A helical minibinder against a GntR-type helix-turn-helix protein

The surface covered by the binder joins the N-terminal tail of the target to the end of a nearby helix and the loop that follows it. It is largely nonpolar, with exposed backbone groups and with charged side chains around its rim. The target is an HTH gntR-type domain-containing protein from Eubacteriales, possibly a single domain of it, and the binder is a 68-residue pair of helices. All structures here are models, and every statement about binding rests on a computed assessment of the interface, not on measurement.

Target sequence: MIALDFQSRVPIYEQLVNGIIRLRILGVLTPDEQLPAVRSLAVTLAINPNTVQKAYQLLEEQQIIYSLPGKGSFIKPLENQKLLEMKETSERLKKAAVNAFEKGLPLGESLQIIHEAYERGMKYD

Starting binder: SLEEAEEAYEEAEREWREARDEYKEAYKENPGDHKKLEQYLEKVEAKRSAYLRPESLYERAEREAAAQ

Here is the predicted structure of the unmutated complex.
Amino acid sequence: MIALDFQSRVPIYEQLVNGIIRLRILGVLTPDEQLPAVRSLAVTLAINPNTVQKAYQLLEEQQIIYSLPGKGSFIKPLENQKLLEMKETSERLKKAAVNAFEKGLPLGESLQIIHEAYERGMKYD
Amino acid sequence: SLEEAEEAYEEAEREWREARDEYKEAYKENPGDHKKLEQYLEKVEAKRSAYLRPESLYERAEREAAAQ
Repeated sequence: MIALDFQSRVPIYEQLVNGIIRLRILGVLTPDEQLPAVRSLAVTLAINPNTVQKAYQLLEEQQIIYSLPGKGSFIKPLENQKLLEMKETSERLKKAAVNAFEKGLPLGESLQIIHEAYERGMKYD
Repeated sequence: SLEEAEEAYEEAEREWREARDEYKEAYKENPGDHKKLEQYLEKVEAKRSAYLRPESLYERAEREAAAQ
């Protein structure tokens, strides 16, 4: 279910982690869905099993997946879909803020823009 | 009308589900075609965003209020 870009400068294990998170957010991977075994996925993607194992360990540390001894790894259910969506929305806002800083937009103007956007939404909600 | 809003909501959900299924089929057929798979995921993102847009949420809230 994960596509790798071998020409990217992003490490393969990081591409796996981000790819699985993205598929979970988009609803392609569903709660309690079993992920492929480490060796099976490594064969499918033509990569080192240790790289897949590292990605699965990171996903478990971030509570995106859980493991059952002797059974495998599974997508961890979120009790509230809204929390996952709010996390994604927060990351998008963070990325926009970093870009604004890099382009030289003053903090005060950034805050005013956010404030005005929220005011507009409240008027139409 | 409320019926038209409900049908639009159901259509958006269906389109999002169909886009997810299309990605799964594309991956099964060619898991190495990174560019093509990315195009399918961009479609999934677009359909999810359309399903979650504020007008859709407003229409659902209105329908729930009318049902009470």

At the outset, W16, R20, Y23 and Y27 of the binder's first helix hydrogen-bond to the target backbone. In the second helix, L41 and V44 meet target L23 and L26 respectively, and E38 and E45 pair with target R22. Each mutant is made from, and compared with, the working design, the highest-ranked sequence up to that point.

Mutant 1. L37F replaces a leucine of the second helix that rests against A3 in the target's tail. The mutant ranks far lower and is discarded. The model cannot place it reliably on the target, so its contacts are unknown; a rigid aromatic ring may be too bulky this close to the tail.

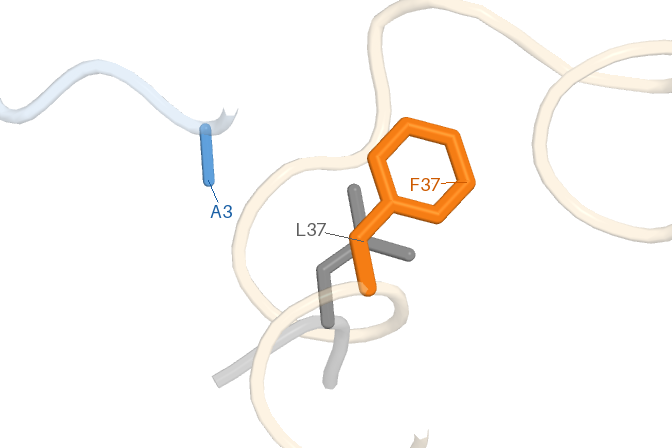
L37F beside target A3, with the old side chain in gray, the new one in orange and target residues in blue. Throughout, dashed lines are the polar contacts of just the one model drawn; the text goes by what most predictions agree on, which may be fewer bonds.

Mutant 2. L41F alters the leucine one turn further along, which lies against target R22 and L23. Predicted binding is greatly reduced, and the leucine stays. Again no trustworthy binding mode emerges. Phenylalanine is nonpolar too, so the likely difficulty is its size and shape.

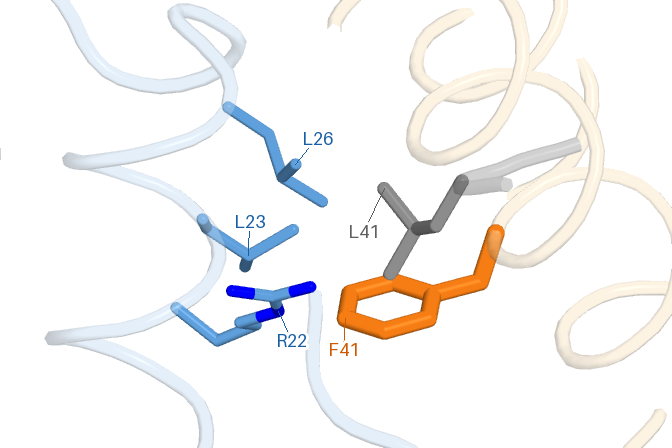
L41F with target R22, L23 and L26.

Mutant 3. H34R changes a histidine at the start of the second helix that touches target D5. This mutant outperforms the starting binder in silico and becomes the working design. The arginine lies along A3 and D5 and forms a salt bridge with D5. Its long, reliably positive side chain probably suits the aspartate better than a shorter, mostly neutral histidine does.

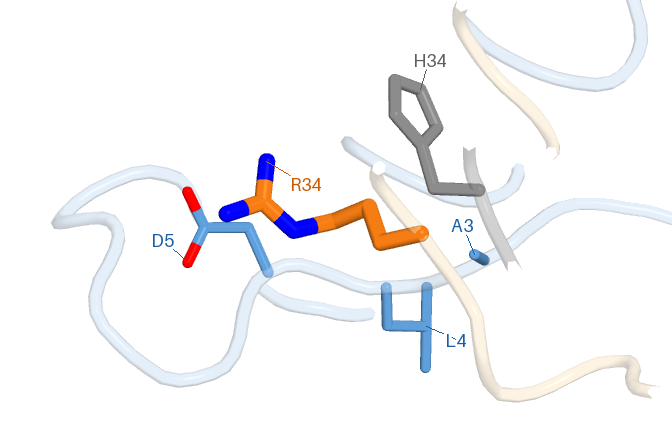
H34R with target A3, L4 and D5.

Mutant 4. R20I, Y27F, A50R and S56F are introduced together. In the first helix, R20 touches target G27 and V28 and hydrogen-bonds to the G27 backbone, while Y27 touches M1 and I2 and hydrogen-bonds to the M1 backbone. A50 and S56, in the second helix, have no lasting contact with the target. The combination is superior by the score, and all four substitutions are carried forward. Both hydrogen bonds disappear, but I20 still covers G27 and V28, and F27 now reaches target T44 and L45 as well as M1 and I2. Binder L37 settles against A3, while R50 and F56 stay clear of the target. Broader nonpolar contact is a plausible explanation, although no single substitution can be credited.

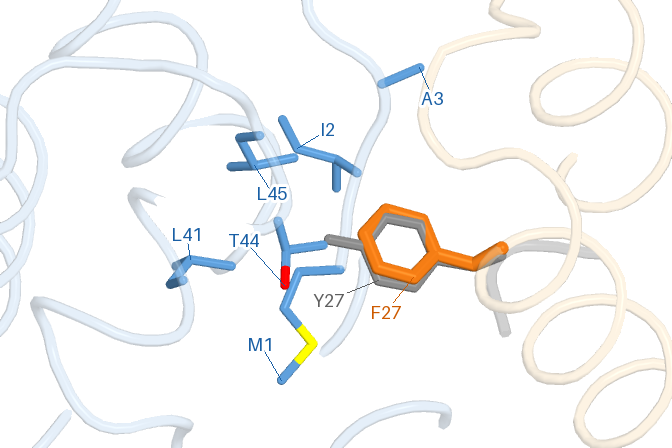
Y27F with target M1, I2, A3, L41, T44 and L45.

Mutant 5. R48Q replaces a second-helix arginine that touches target I25 and L26, hydrogen-bonds to the I25 backbone and pairs with E85. Predicted binding is essentially unchanged, and R48 is retained. Glutamine preserves the hydrogen bond and the L26 contact but gives up the salt bridge and the packing against I25, which suggests that these last interactions contribute little.

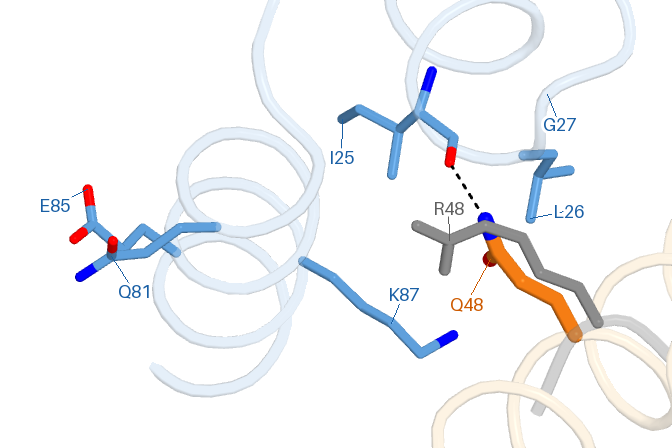
R48Q with target I25, L26, G27, Q81, E85 and K87.

Mutant 6. E62Q removes a charge late in the second helix, where the glutamate does not engage the target. The two sequences rank about level, so the working design stands. Glutamine is equally remote from the interface, consistent with the lack of effect.

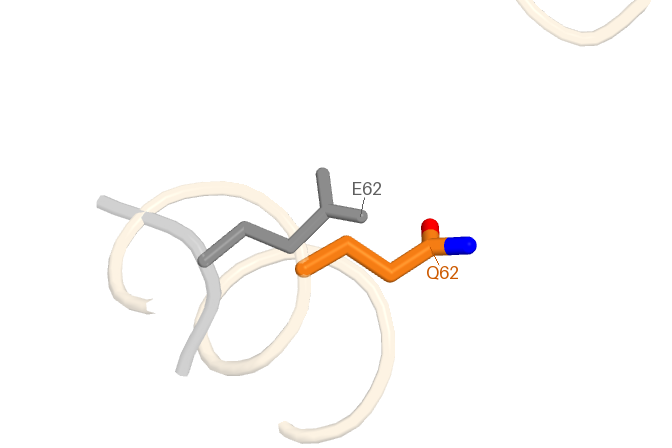
E62Q, with the old binder laid onto the new pose and no target residue near enough to draw.

Mutant 7. E45Y replaces a second-helix glutamate that now forms salt bridges with both R22 and R92 of the target and also touches L26. The mutant underperforms in silico and is set aside. Tyrosine leans against L26 and R92 but cannot balance either positive charge. Binder E42 takes up a salt bridge with R92, apparently without making up for an acid that reaches both arginines.

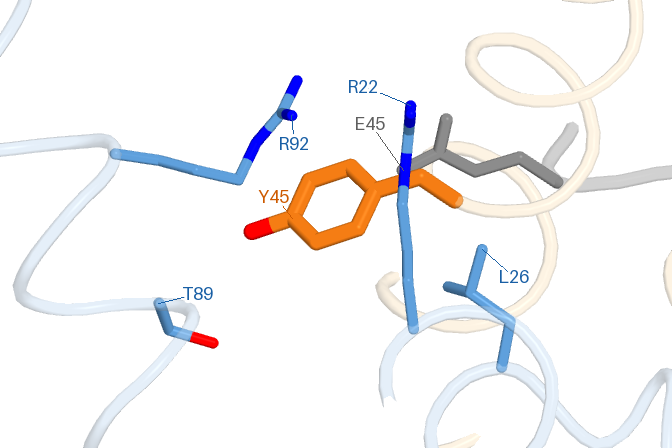
E45Y with target R22, L26, T89 and R92.

Mutant 8. P54K exchanges a proline within the second helix that makes no regular contact with the target. Predicted binding is improved, and this becomes the working design. The lysine does not hold the target either, so contacts do not explain the gain. Proline lacks the backbone NH needed for helical hydrogen bonding, and removing it may give a more regular helix.

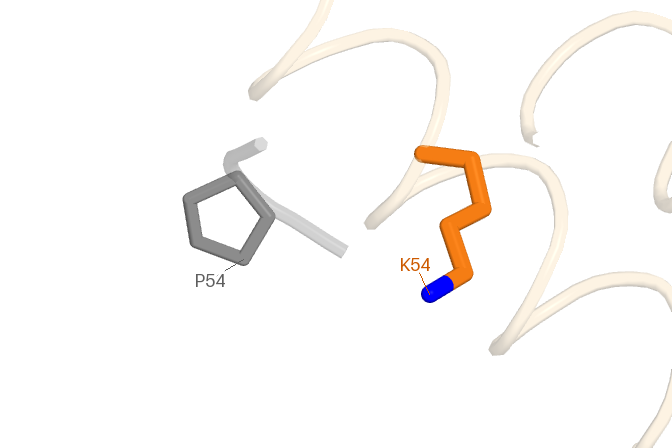
P54K, with the old binder laid onto the new pose and no target residue within drawing range.

Mutant 9. Y23F, F27L, R34K and E45D are combined. Y23 hydrogen-bonds to the target M1 backbone and touches L23 and V28; F27 covers M1, I2, T44 and L45; R34 pairs with D5; and E45 pairs with R22 and R92. The result is far inferior by the score, and none of the substitutions is kept. F23 retains the nonpolar contacts without the hydrogen bond, and L27 reaches only M1. K34 touches A3 and hydrogen-bonds to the L4 backbone but misses D5, while D45 touches L26 and neither arginine. Binder P31 and L41 also lose target T44 and L26 respectively, though binder E55 and E59 gain salt bridges with target K82. Each substitution is conservative but shortens a side chain, and the losses probably add up; their separate shares are unknown.

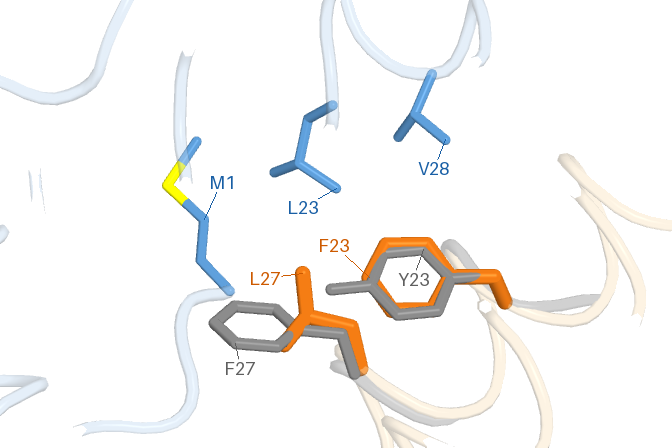
Y23F and F27L with target M1, L23 and V28, the old binder laid onto the new pose.

Mutant 10. L37E puts an acid in place of the leucine, which by now only grazes target A3. It ranks lower and is dropped. The glutamate touches I2 and A3 and hydrogen-bonds to the A3 backbone, but binder F27 loses I2, T44 and L45. As perhaps with phenylalanine here, the replacement may disturb the seating of the tail, at a cost that the new hydrogen bond does not repay.

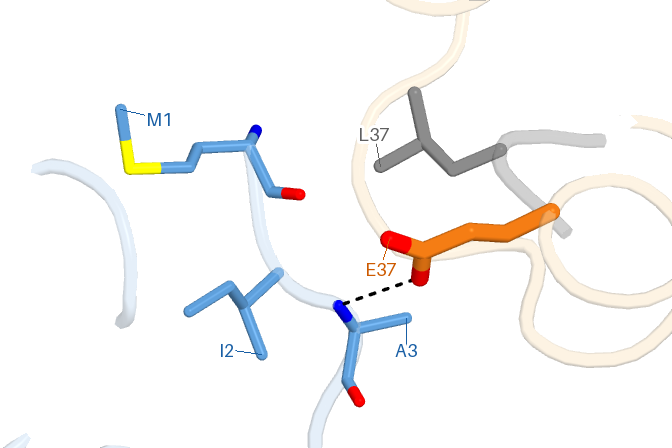
L37E with target M1, I2 and A3.

Mutant 11. K43V changes a second-helix lysine outside the interface. The mutant performs much like the working design in silico and is not adopted. Valine also stays off the target, and although binder L41 loses touch with target L26, that shift has no evident cost.

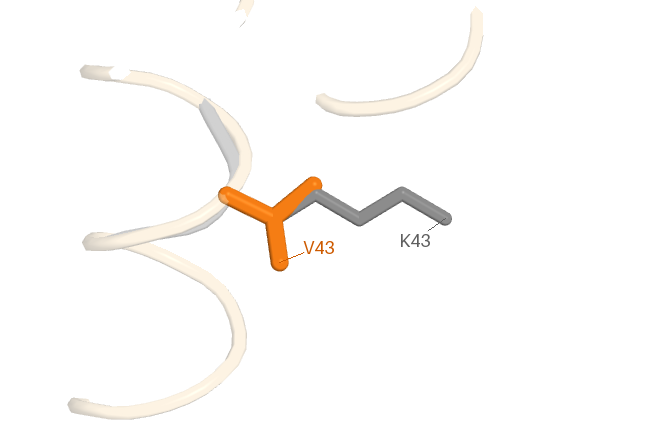
K43V, with the old binder laid onto the new pose and no target residue close enough to show.

Mutant 12. L41R introduces a positive charge where the leucine sits against target R22, L23 and L26. Predicted binding is sharply reduced, and L41 remains. The arginine keeps contact with L26 but brings its charge close to R22; binder E38 loses its salt bridge to that residue, and F27 loses target I2. Repulsion is a likely contributor. Together with L41F, this suggests a site that needs both the nonpolar character and the modest size of leucine.

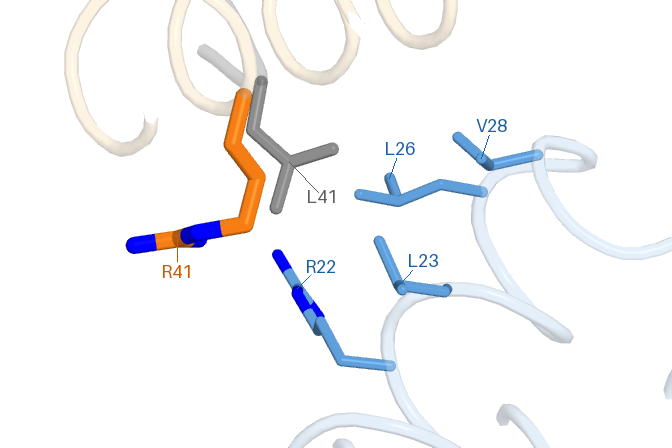
L41R with target R22, L23, L26 and V28.

Mutant 13. P31Q, R34A, E38S and E45D are made at once. P31, in the loop between the helices, rests on target T44; R34 pairs with D5, E38 with R22, and E45 with R22 and R92. This mutant underperforms by a wide margin in silico and goes no further. Q31 only brushes T44, A34 only brushes A3 and L4, and S38 falls out of contact. D45 keeps R22 and L26 but not R92, and binder F27 loses target L45. The combined loss of charge pairing is a likely cause, but it cannot be assigned to one position.

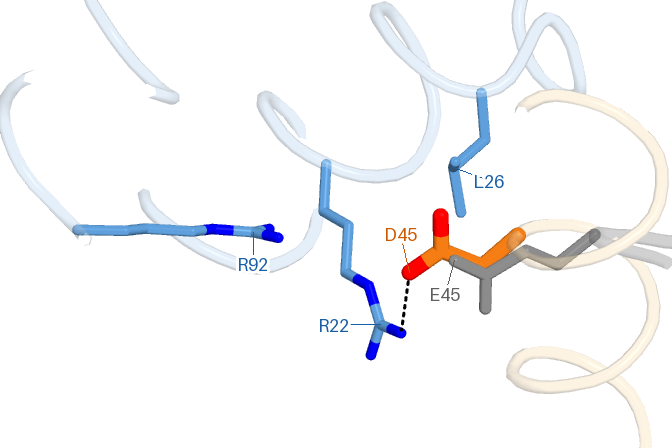
E45D with target R22, L26 and R92.

Mutant 14. K35E reverses the charge next to binder R34, at a lysine with no persistent partner on the target. The score does not separate it from the working design, which is kept. The glutamate finds no partner either, so charge here seems to matter little.

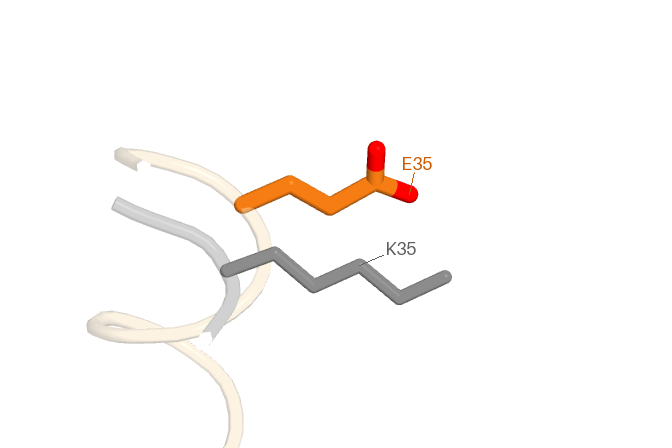
K35E, with no target residue near enough to draw.

Mutant 15. R34I substitutes a branched nonpolar residue for the arginine that lies along target A3 and pairs with D5. It is inferior by the score and is not retained. Isoleucine touches L4 and D5, and binder K54 gains a contact with target D125, but nonpolar contact apparently cannot stand in for the salt bridge.

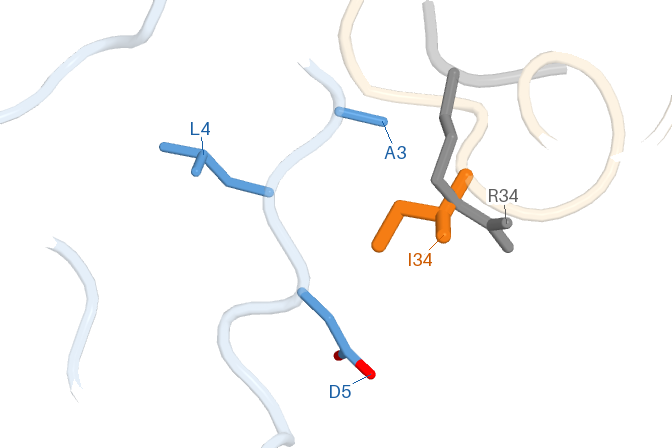
R34I with target A3, L4 and D5.

Mutant 16. R34N replaces the same arginine, the partner of target D5, with a short neutral amide. The mutant ranks lower, leaving R34 in place. Asparagine touches A3 and hydrogen-bonds to the L4 backbone but does not engage D5, and binder F27 loses target I2. Of the residues tried here, only arginine forms the salt bridge, which probably explains its advantage.

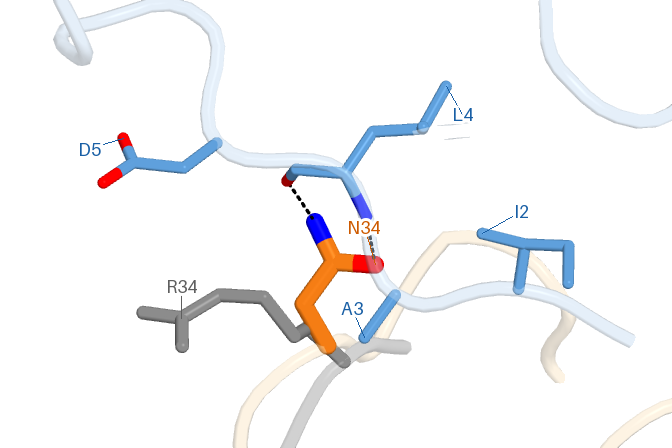
R34N with target I2, A3, L4 and D5.

The best design overall is mutant 8, which carries R20I, Y27F, H34R, A50R, P54K and S56F. It ranks far higher than the starting binder, and its interface is predicted with confidence.

Final binder: SLEEAEEAYEEAEREWREAIDEYKEAFKENPGDRKKLEQYLEKVEAKRSRYLRKEFLYERAEREAAAQ

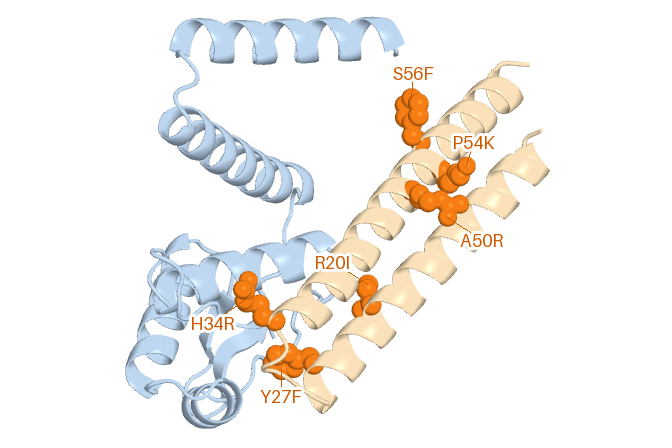
The final complex, with the target in pale blue, the binder in pale orange and the side chains that differ from the start as orange spheres.

The predictions favor a nonpolar center bordered by charges long enough to reach their partners. Binder position 41 is best served by leucine against target R22, L23 and L26, and position 37 by leucine beside the tail. Arginine at 34 pairs with target D5, and glutamates at 38 and 45 meet target R22, the latter also reaching R92. On the first helix, the favored design has I20 over target G27 and V28 and F27 against M1, I2, T44 and L45, with W16, Y23 and K24 hydrogen-bonding to the target backbone, though none of these is tested alone. Position 48 accepts arginine or glutamine, both of which bond to the target I25 backbone, and positions 35, 43 and 62 tolerate the substitutions tried. The models disfavor phenylalanine at 37 or 41, an acid at 37, a positive charge at 41, loss of the charge at 34 or 45, shortening several interface side chains together, and proline within the second helix at 54.